The starting design is a 69-residue, three-helix minibinder that lies across a mostly helical, hydrophobic face of its target, the SIS domain of glutamine--fructose-6-phosphate aminotransferase [isomerizing] from Rhizobium meliloti.

Target sequence: ISDAIDFGKVPSLAISACGTAYLAGLIGKYWFERYARLPVEIDVASEFRYREIPLSPQSAALFISQSGETADTLASLRYCKEHGLKIGAVVNARESTIARESDAVFPILAGPEIGVASTKAFTCQLAVLAALAVGAGKARGT

Starting binder sequence: QEDRDEEKEELIRIPQEALRDPMEELLKSDGSFNEMVEYLRKYLEDAFELIDETFDDDIREEFRAFALQ

Modelled complex:
Amino acid sequence: ISDAIDFGKVPSLAISACGTAYLAGLIGKYWFERYARLPVEIDVASEFRYREIPLSPQSAALFISQSGETADTLASLRYCKEHGLKIGAVVNARESTIARESDAVFPILAGPEIGVASTKAFTCQLAVLAALAVGAGKARGT
Amino acid sequence: QEDRDEEKEELIRIPQEALRDPMEELLKSDGSFNEMVEYLRKYLEDAFELIDETFDDDIREEFRAFALQ
Repeated sequence: ISDAIDFGKVPSLAISACGTAYLAGLIGKYWFERYARLPVEIDVASEFRYREIPLSPQSAALFISQSGETADTLASLRYCKEHGLKIGAVVNARESTIARESDAVFPILAGPEIGVASTKAFTCQLAVLAALAVGAGKARGT
Repeated sequence: QEDRDEEKEELIRIPQEALRDPMEELLKSDGSFNEMVEYLRKYLEDAFELIDETFDDDIREEFRAFALQ
């Protein structure tokens, strides 16, 4: 796993995504805050860059996309990258655009075919987010 | 619209509750990131199997609506 993002030291996280990936991010915010005491700002990707959330360049941003090709999510990724944040991607496709433009990639390993209304991608995204929150909690001593 | 908000909150709460004990356990462990992911995935799969089998049609349709976004 990449160590480009130091979850023990970043002052906050930004999370952005669409659809069930956004729902996964809302749940992940709870885990980061509860188990790592790490503040999280989250918004749906279509709105994220227009809210002009004050983002520290020392913070990291996570982008959740099964395909790694979600247009609004990529636009929000590029917004955070332009502001100096380290970029993490939670994706199924390592060779996707979102993955290639990220500093750290956290594969969900859900396989090549995921049906509509399947819980598999969502389950895998949650497992990765929860494991990241545990890792952050260990690093921060909480 | 109000029912949809309540169904959304249940979809959020179920995984939060399912992972409370295993996440607290992992905080005390020396496992690798990938080992933690696989351990936590098992608990989530059990929780979502329950959603598929016990929640009414409205909750299942709300999950599908999120999947289409």

On binder helix 1, Pro15, Leu19 and Met23 gather around target Trp31, while Leu26 and Leu27 cover target Val134. Helix 2 lays Phe33, Val37, Leu40, Leu44 and Phe48 along the target helix bearing Thr123, Ala127 and Ala131. Helix 3 brings Phe63 to target Phe122 and Phe66 to target Leu23.

All structures and binding effects here are computed, not measured. Below, target residues are labelled as such, and all others belong to the binder.

## Design 1

Assuming the binder takes on proline 15 to isoleucine, methionine 36 to arginine and phenylalanine 63 to methionine, the complex is predicted to be more stable.

Ile15 keeps target Ile27 and trades target Trp31 and Leu126 for Phe122. Met63 also meets target Phe122, along with Leu23. Arg36 stays on target Val134, despite the nearby positive charge of target Lys138. Replacing a helical proline plausibly helps, although no swap is tested alone. This design becomes the current lead, and all three swaps carry forward.

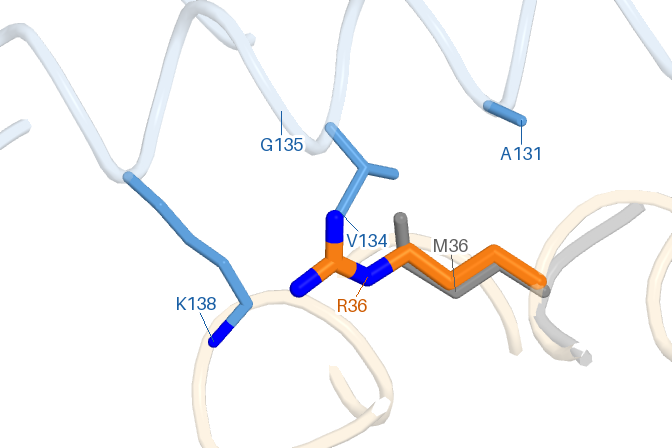
Methionine 36 to arginine beside target Val134 and Lys138, with the old side chain gray, the new one orange and target residues blue. Each close-up shows one of several predicted models, with close polar atoms joined by dashes; the text follows the consensus of the predictions, so the two can differ.

## Design 2

The swaps are leucine 26 to serine, phenylalanine 33 to tyrosine and glutamate 45 to valine, and their predicted consequence for complex formation is a loss.

Tyr33 no longer reaches target Phe106, suggesting that a hydroxyl suits this nonpolar corner poorly. Ser26 retains leucine's contacts but offers less hydrophobic surface, and Val45 only grazes target Thr123. The current lead stands.

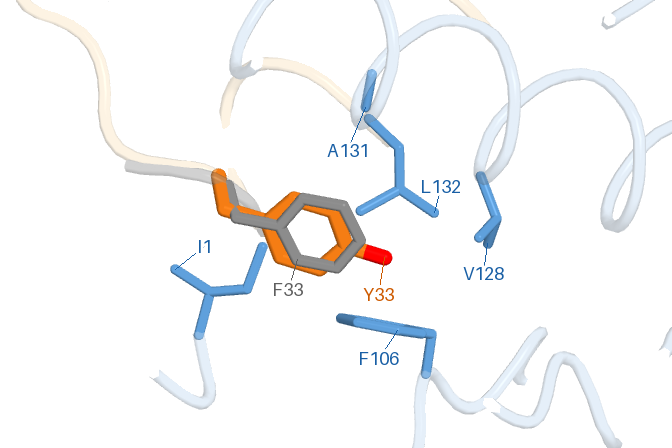
Phenylalanine 33 to tyrosine among target Ile1, Phe106, Ala131 and Leu132.

## Design 3

Changing glutamine 16 to phenylalanine, phenylalanine 48 to serine and arginine 60 to serine makes predicted binding weaker.

Phe16 rests against target Trp31, but the backbone hydrogen bond to that residue is gone. Ser48 lets go of target Thr123 and Leu126, Ser60 leaves target Thr119, and the binder shifts. The serines are probably too short to span these gaps. The swaps are dropped.

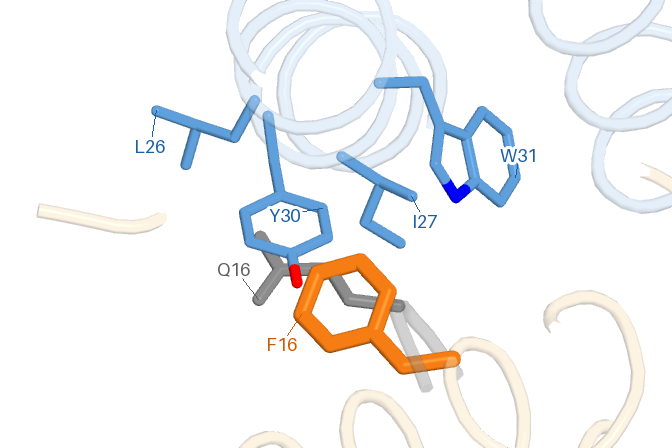
Glutamine 16 to phenylalanine near target Ile27, Tyr30 and Trp31.

## Design 4

Modelling estimates that methionine 23 to proline, serine 29 to aspartate and glutamate 45 to glutamine greatly diminish binding.

The variant cannot be placed reliably, so its contacts are unknown. In the current lead, which is retained, Met23 sits among target Trp31, Tyr35, Ala130 and Val134. Proline lacks both its reach and a backbone amide hydrogen, and may distort helix 1.

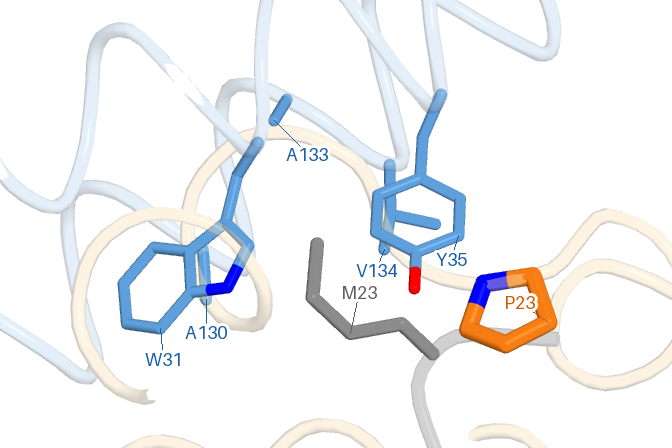
Methionine 23 to proline, overlaid on the current lead's pose, near target Trp31, Tyr35 and Val134.

## Design 5

Once isoleucine 15 to alanine, glutamate 17 to tyrosine and phenylalanine 33 to leucine are in place, the binder is expected to hold the target more loosely.

Ala15 touches target Trp31 instead of Ile27 and Phe122. Tyr17 loses glutamate's hydrogen bond to target Tyr30, and Leu33 falls short of target Phe106. Alanine is a good helix former, so any cost at position 15 probably comes from lost packing. The current lead stays.

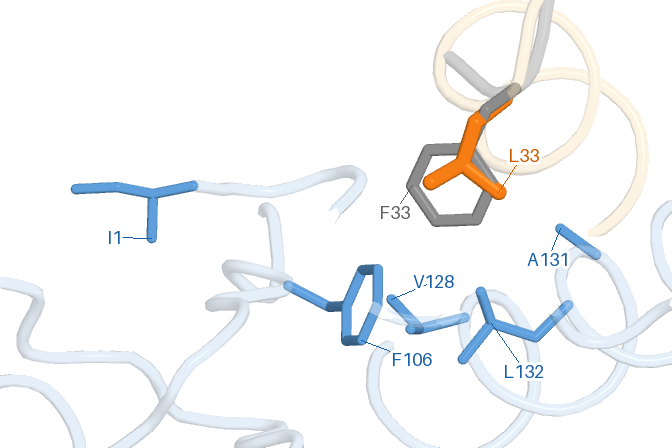
Phenylalanine 33 to leucine beside target Ile1, Phe106 and Leu132.

## Design 6

If the binder acquires glutamine 16 to phenylalanine, leucine 19 to methionine and methionine 23 to isoleucine, the modelled complex is less stable.

Met19 and Ile23 keep the same partners as before, including target Trp31. The clearest local change is at Phe16, which again lacks the backbone hydrogen bond to that tryptophan. It is the likeliest culprit, though unproven, and the design is set aside.

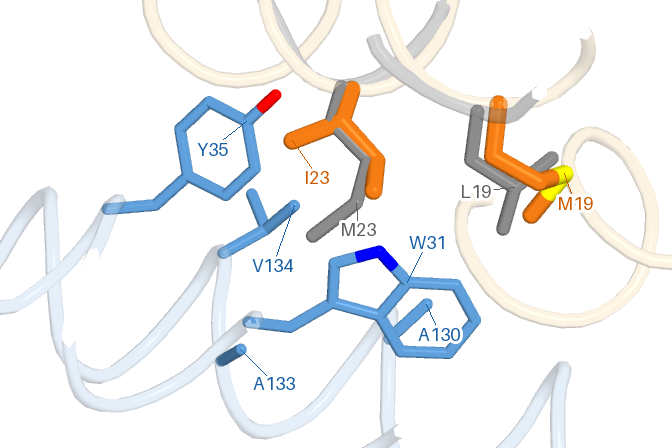
Methionine 23 to isoleucine and leucine 19 to methionine around target Trp31, Tyr35 and Val134.

## Design 7

For leucine 19 to methionine, arginine 36 to tyrosine and leucine 44 to tryptophan, the computed effect on complex formation is a large loss.

Tyr36 removes the like-charge pairing with target Lys138, and Met19 stays on target Trp31. Trp44, however, loses target Ala127, while Gln16 loses its backbone hydrogen bond. The bulky indole may keep the helices from seating closely. None of the swaps is kept.

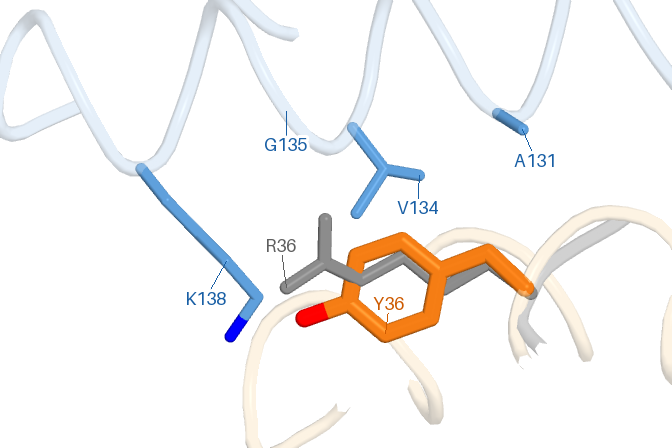
Arginine 36 to tyrosine beside target Ala131, Val134 and Lys138.

## Design 8

Swapping isoleucine 15 to valine, arginine 20 to tyrosine and glutamate 24 to tyrosine weakens predicted binding.

Tyr20 replaces a like-charge encounter with target Arg34 by a hydrogen bond, which looks favorable, while Tyr24 finds no lasting partner. The shorter Val15 exchanges target Phe122 for Trp31 and Leu126, restoring the contacts of the original proline. Reaching target Phe122 may therefore matter. The current lead is unchanged.

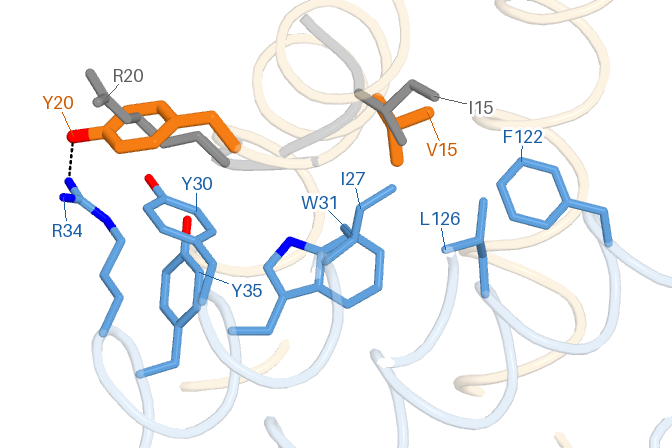
Isoleucine 15 to valine and arginine 20 to tyrosine with target Ile27, Trp31, Arg34 and Phe122.

## Design 9

By the model's estimate, isoleucine 15 to tryptophan, glutamate 17 to leucine and leucine 27 to tyrosine sharply reduce binding.

Trp15 adds target Leu126, and Tyr27 hydrogen-bonds to the backbone of target Gly137 and Thr142. Against these gains, the bonds from positions 16 and 17 to target Trp31 and Tyr30 disappear, and Met23 leaves target Val134. The larger rings may push helix 1 out of place. The design is discarded.

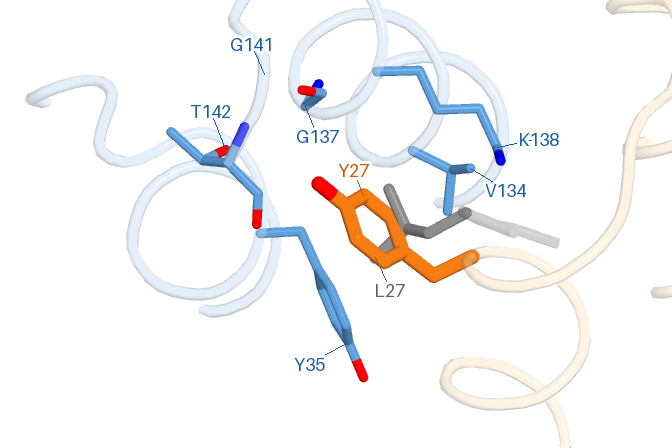
Leucine 27 to tyrosine near target Tyr35, Gly137, Lys138 and Thr142.

## Design 10

Should the binder take on leucine 26 to isoleucine, leucine 40 to methionine and leucine 44 to glutamate, the complex is predicted to be much less stable.

Glu44 hydrogen-bonds to the target backbone but gives up packing against target Leu126 and Ala127. One bond probably cannot repay the cost of stripping water from a carboxylate. Ile26 also loses the backbone bond to target Lys138, and Met40 loses target Ala131. The current lead holds.

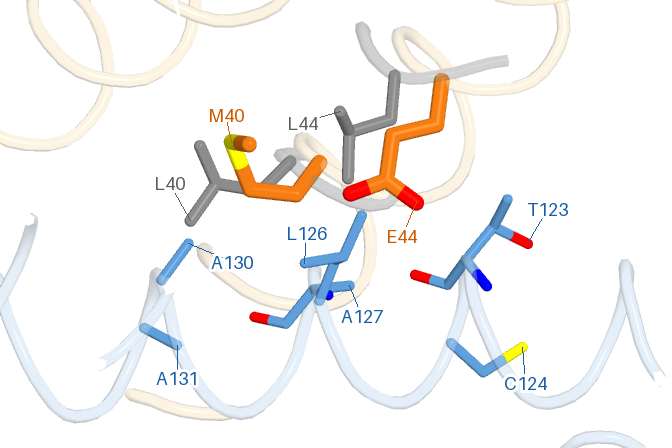
Leucine 44 to glutamate and leucine 40 to methionine along target Thr123, Leu126, Ala127 and Ala130.

## Design 11

Here the swaps are leucine 26 to threonine, leucine 27 to alanine and leucine 44 to glutamate, and the predicted result is a steep loss in complex formation.

Ala27 no longer covers target Tyr35, Val134 or Gly137, Thr26 lacks the backbone bond to target Lys138, and Glu44 touches only target Thr123. A new salt bridge from Asp30 to target Lys138 apparently cannot offset the missing hydrophobic packing. Nothing carries forward.

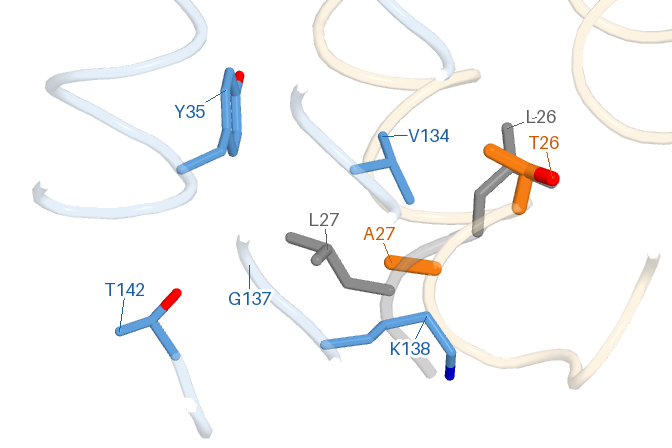
Leucine 27 to alanine and leucine 26 to threonine beside target Tyr35, Val134 and Lys138.

## Design 12

Together, arginine 20 to leucine, glutamate 24 to asparagine and leucine 40 to glutamate make computed binding far weaker.

No trustworthy arrangement of the complex emerges. In the current lead, Leu40 lies over target Ala127, Ala130 and Ala131, whose methyl groups cannot stabilize a charge. Glu40 is thus a likelier cause than the two peripheral swaps. All three are dropped.

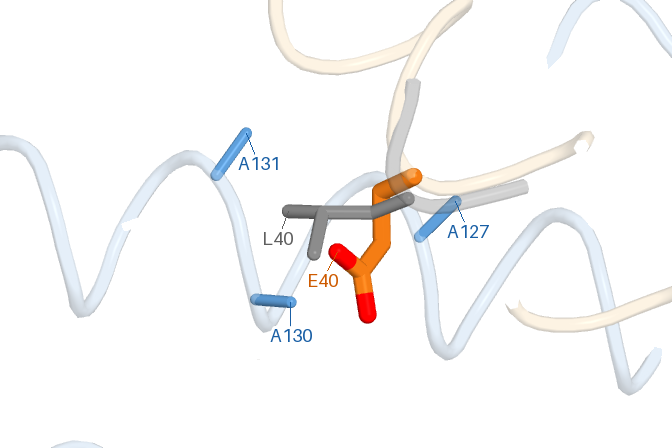
Leucine 40 to glutamate with target Ala127, Ala130 and Ala131.

## Design 13

The model suggests that glutamine 16 to leucine, leucine 26 to tyrosine and methionine 63 to arginine greatly reduce binding.

Arg63 abandons target Leu23 and Phe122, a nonpolar pair presumably better matched to methionine. Leu16 and Tyr26 still touch the target, but without the backbone hydrogen bonds to target Trp31 and Lys138. The current lead remains.

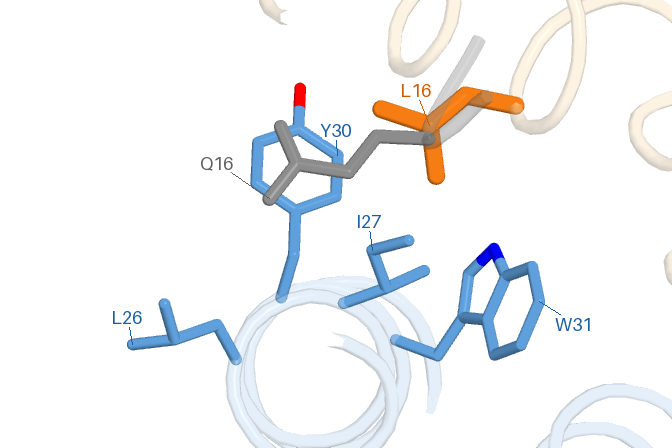
Glutamine 16 to leucine near target Ile27, Tyr30 and Trp31.

## Design 14

With arginine 41 to leucine, leucine 44 to threonine and alanine 67 to isoleucine, the binder is predicted to bind more loosely.

Leu41 adds target Thr123, and Thr44 keeps leucine's partners while bonding to that residue's backbone. Ile67 moves from target Gly19 and Thr20 to Phe122. These contacts do not clearly explain the decline, though threonine's smaller nonpolar surface may contribute. The swaps are not kept.

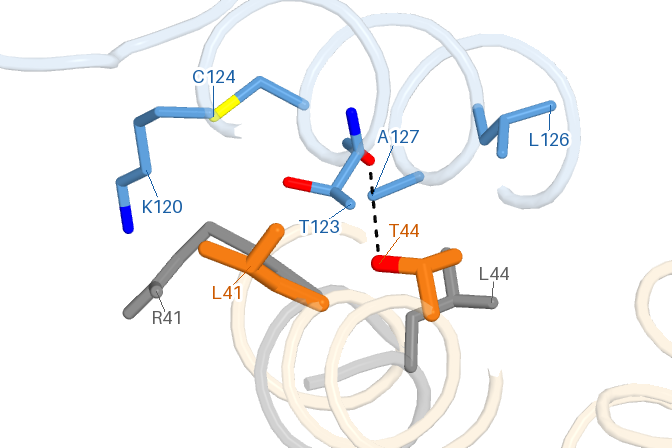
Leucine 44 to threonine and arginine 41 to leucine beside target Thr123, Cys124 and Ala127.

## Design 15

Assuming the binder acquires glutamate 6 to glutamine, methionine 23 to isoleucine and aspartate 46 to glutamate, the complex is expected to be more stable.

Ile23 holds target Trp31, Tyr35 and Val134 but loses Ala130. On helix 3, Arg64 gains target Thr20 and Ala67 gains target Leu23. Gln6 and Glu46 make no persistent target contact, though glutamate generally favors a helix more than aspartate does. Since Ile23 also appears in the unsuccessful design 6, the credit is uncertain. This becomes the current lead, with all three swaps carried forward.

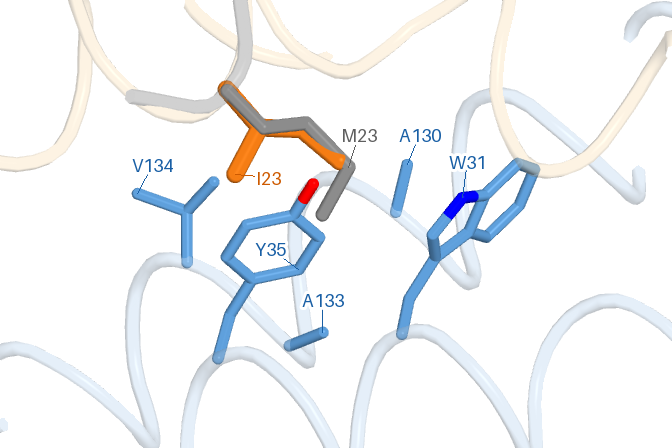
Methionine 23 to isoleucine among target Trp31, Tyr35 and Val134.

## Design 16

For leucine 11 to isoleucine, glutamine 16 to phenylalanine and leucine 50 to tryptophan, the modelled consequence is a loss in complex formation.

Positions 11 and 50 have no stable target partner before or after. Phe16 once more lacks the backbone bond to target Trp31, while Glu17 loses target Tyr30 and Ile15 loses target Phe122. The ring may unsettle this stretch of helix 1. The current lead stands.

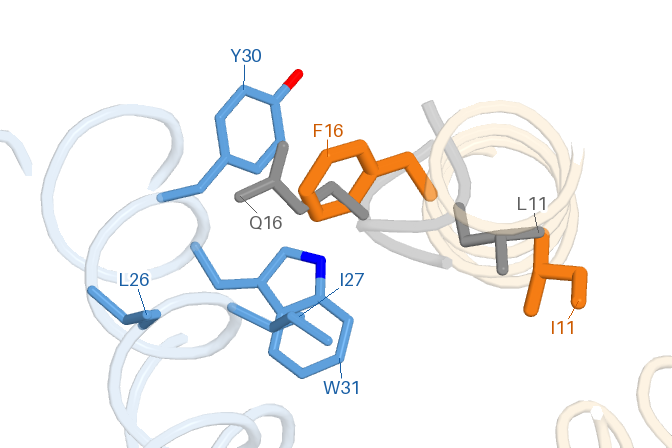
Glutamine 16 to phenylalanine and leucine 11 to isoleucine with target Ile27, Tyr30 and Trp31.

## Design 17

Changing arginine 4 to phenylalanine, aspartate 52 to glutamine and isoleucine 59 to phenylalanine makes predicted binding much weaker.

None of these positions steadily touches the target in either design. Yet Met63 comes away from target Leu23 and Phe122, and Arg64 from target Thr20, suggesting an indirect effect on how helix 3 sits. The design is set aside.

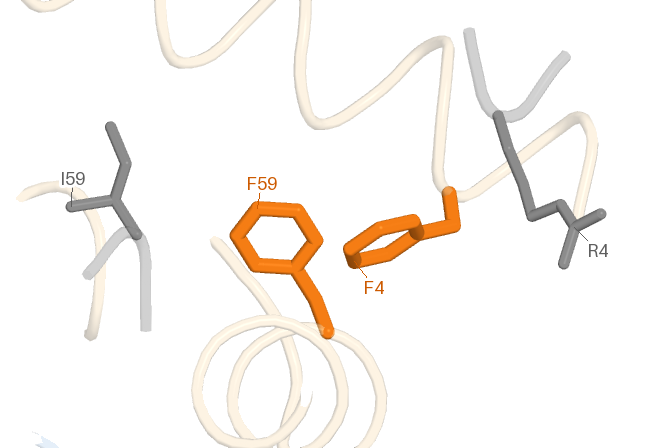
Arginine 4 to phenylalanine and isoleucine 59 to phenylalanine, with no target residue near enough to draw.

## Design 18

Modelling estimates that leucine 19 to methionine, arginine 20 to glutamate and glutamate 38 to valine strongly diminish binding.

Met19 still meets target Trp31, Glu20 only brushes target Arg34 despite its opposite charge, and Val38 stays off the interface. Gln16 and Glu17 lose their hydrogen bonds to the target, which may explain part of the drop. These swaps are dropped too.

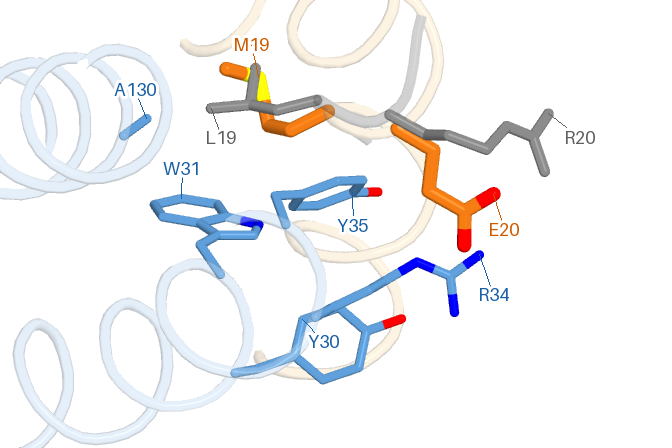
Leucine 19 to methionine and arginine 20 to glutamate near target Tyr30, Trp31 and Arg34.

## What the target wants

Design 15 is the best overall, with a confidently modelled interface and far better predicted binding than the start. It carries Ile15, Arg36 and Met63 from design 1, plus Gln6, Ile23 and Glu46.

Final binder sequence: QEDRDQEKEELIRIIQEALRDPIEELLKSDGSFNERVEYLRKYLEEAFELIDETFDDDIREEMRAFALQ

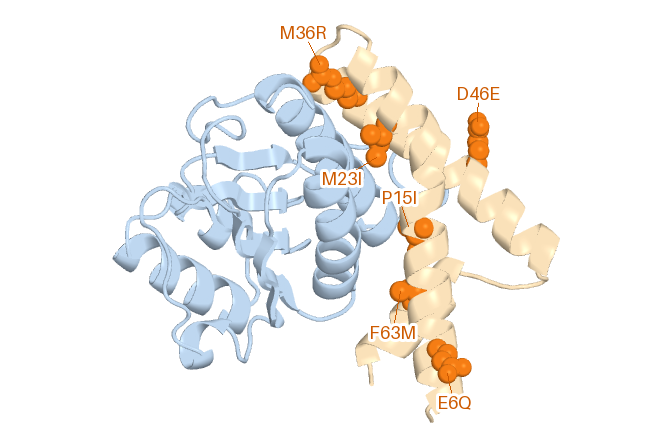
The whole final complex, with the target pale blue, the binder pale orange and side chains that differ from the start as orange spheres.

Because the swaps come in groups, preferences at single positions are inferences. The predictions favor medium-sized hydrophobic side chains across the interface: isoleucine at 15 and methionine at 63 around target Phe122, leucine at 19 on target Trp31, and isoleucine or methionine at 23 with leucines at 26 and 27 around target Val134. On helix 2, they favor leucines at 40 and 44 over the target's alanine-rich helix, and phenylalanine at 33 between target Ile1 and Phe106. Positions 16 and 17 fare best as glutamine and glutamate, with their hydrogen bonds to target Trp31 and Tyr30 intact.

The predictions disfavor charge at 40, 44 or 63, proline at 15 or 23, tryptophan at 15 or 44, and small replacements at 15, 26, 27 or 48. They also disfavor swaps, even away from the interface, that cost helix 1 its hydrogen bonds or helix 3 its packing.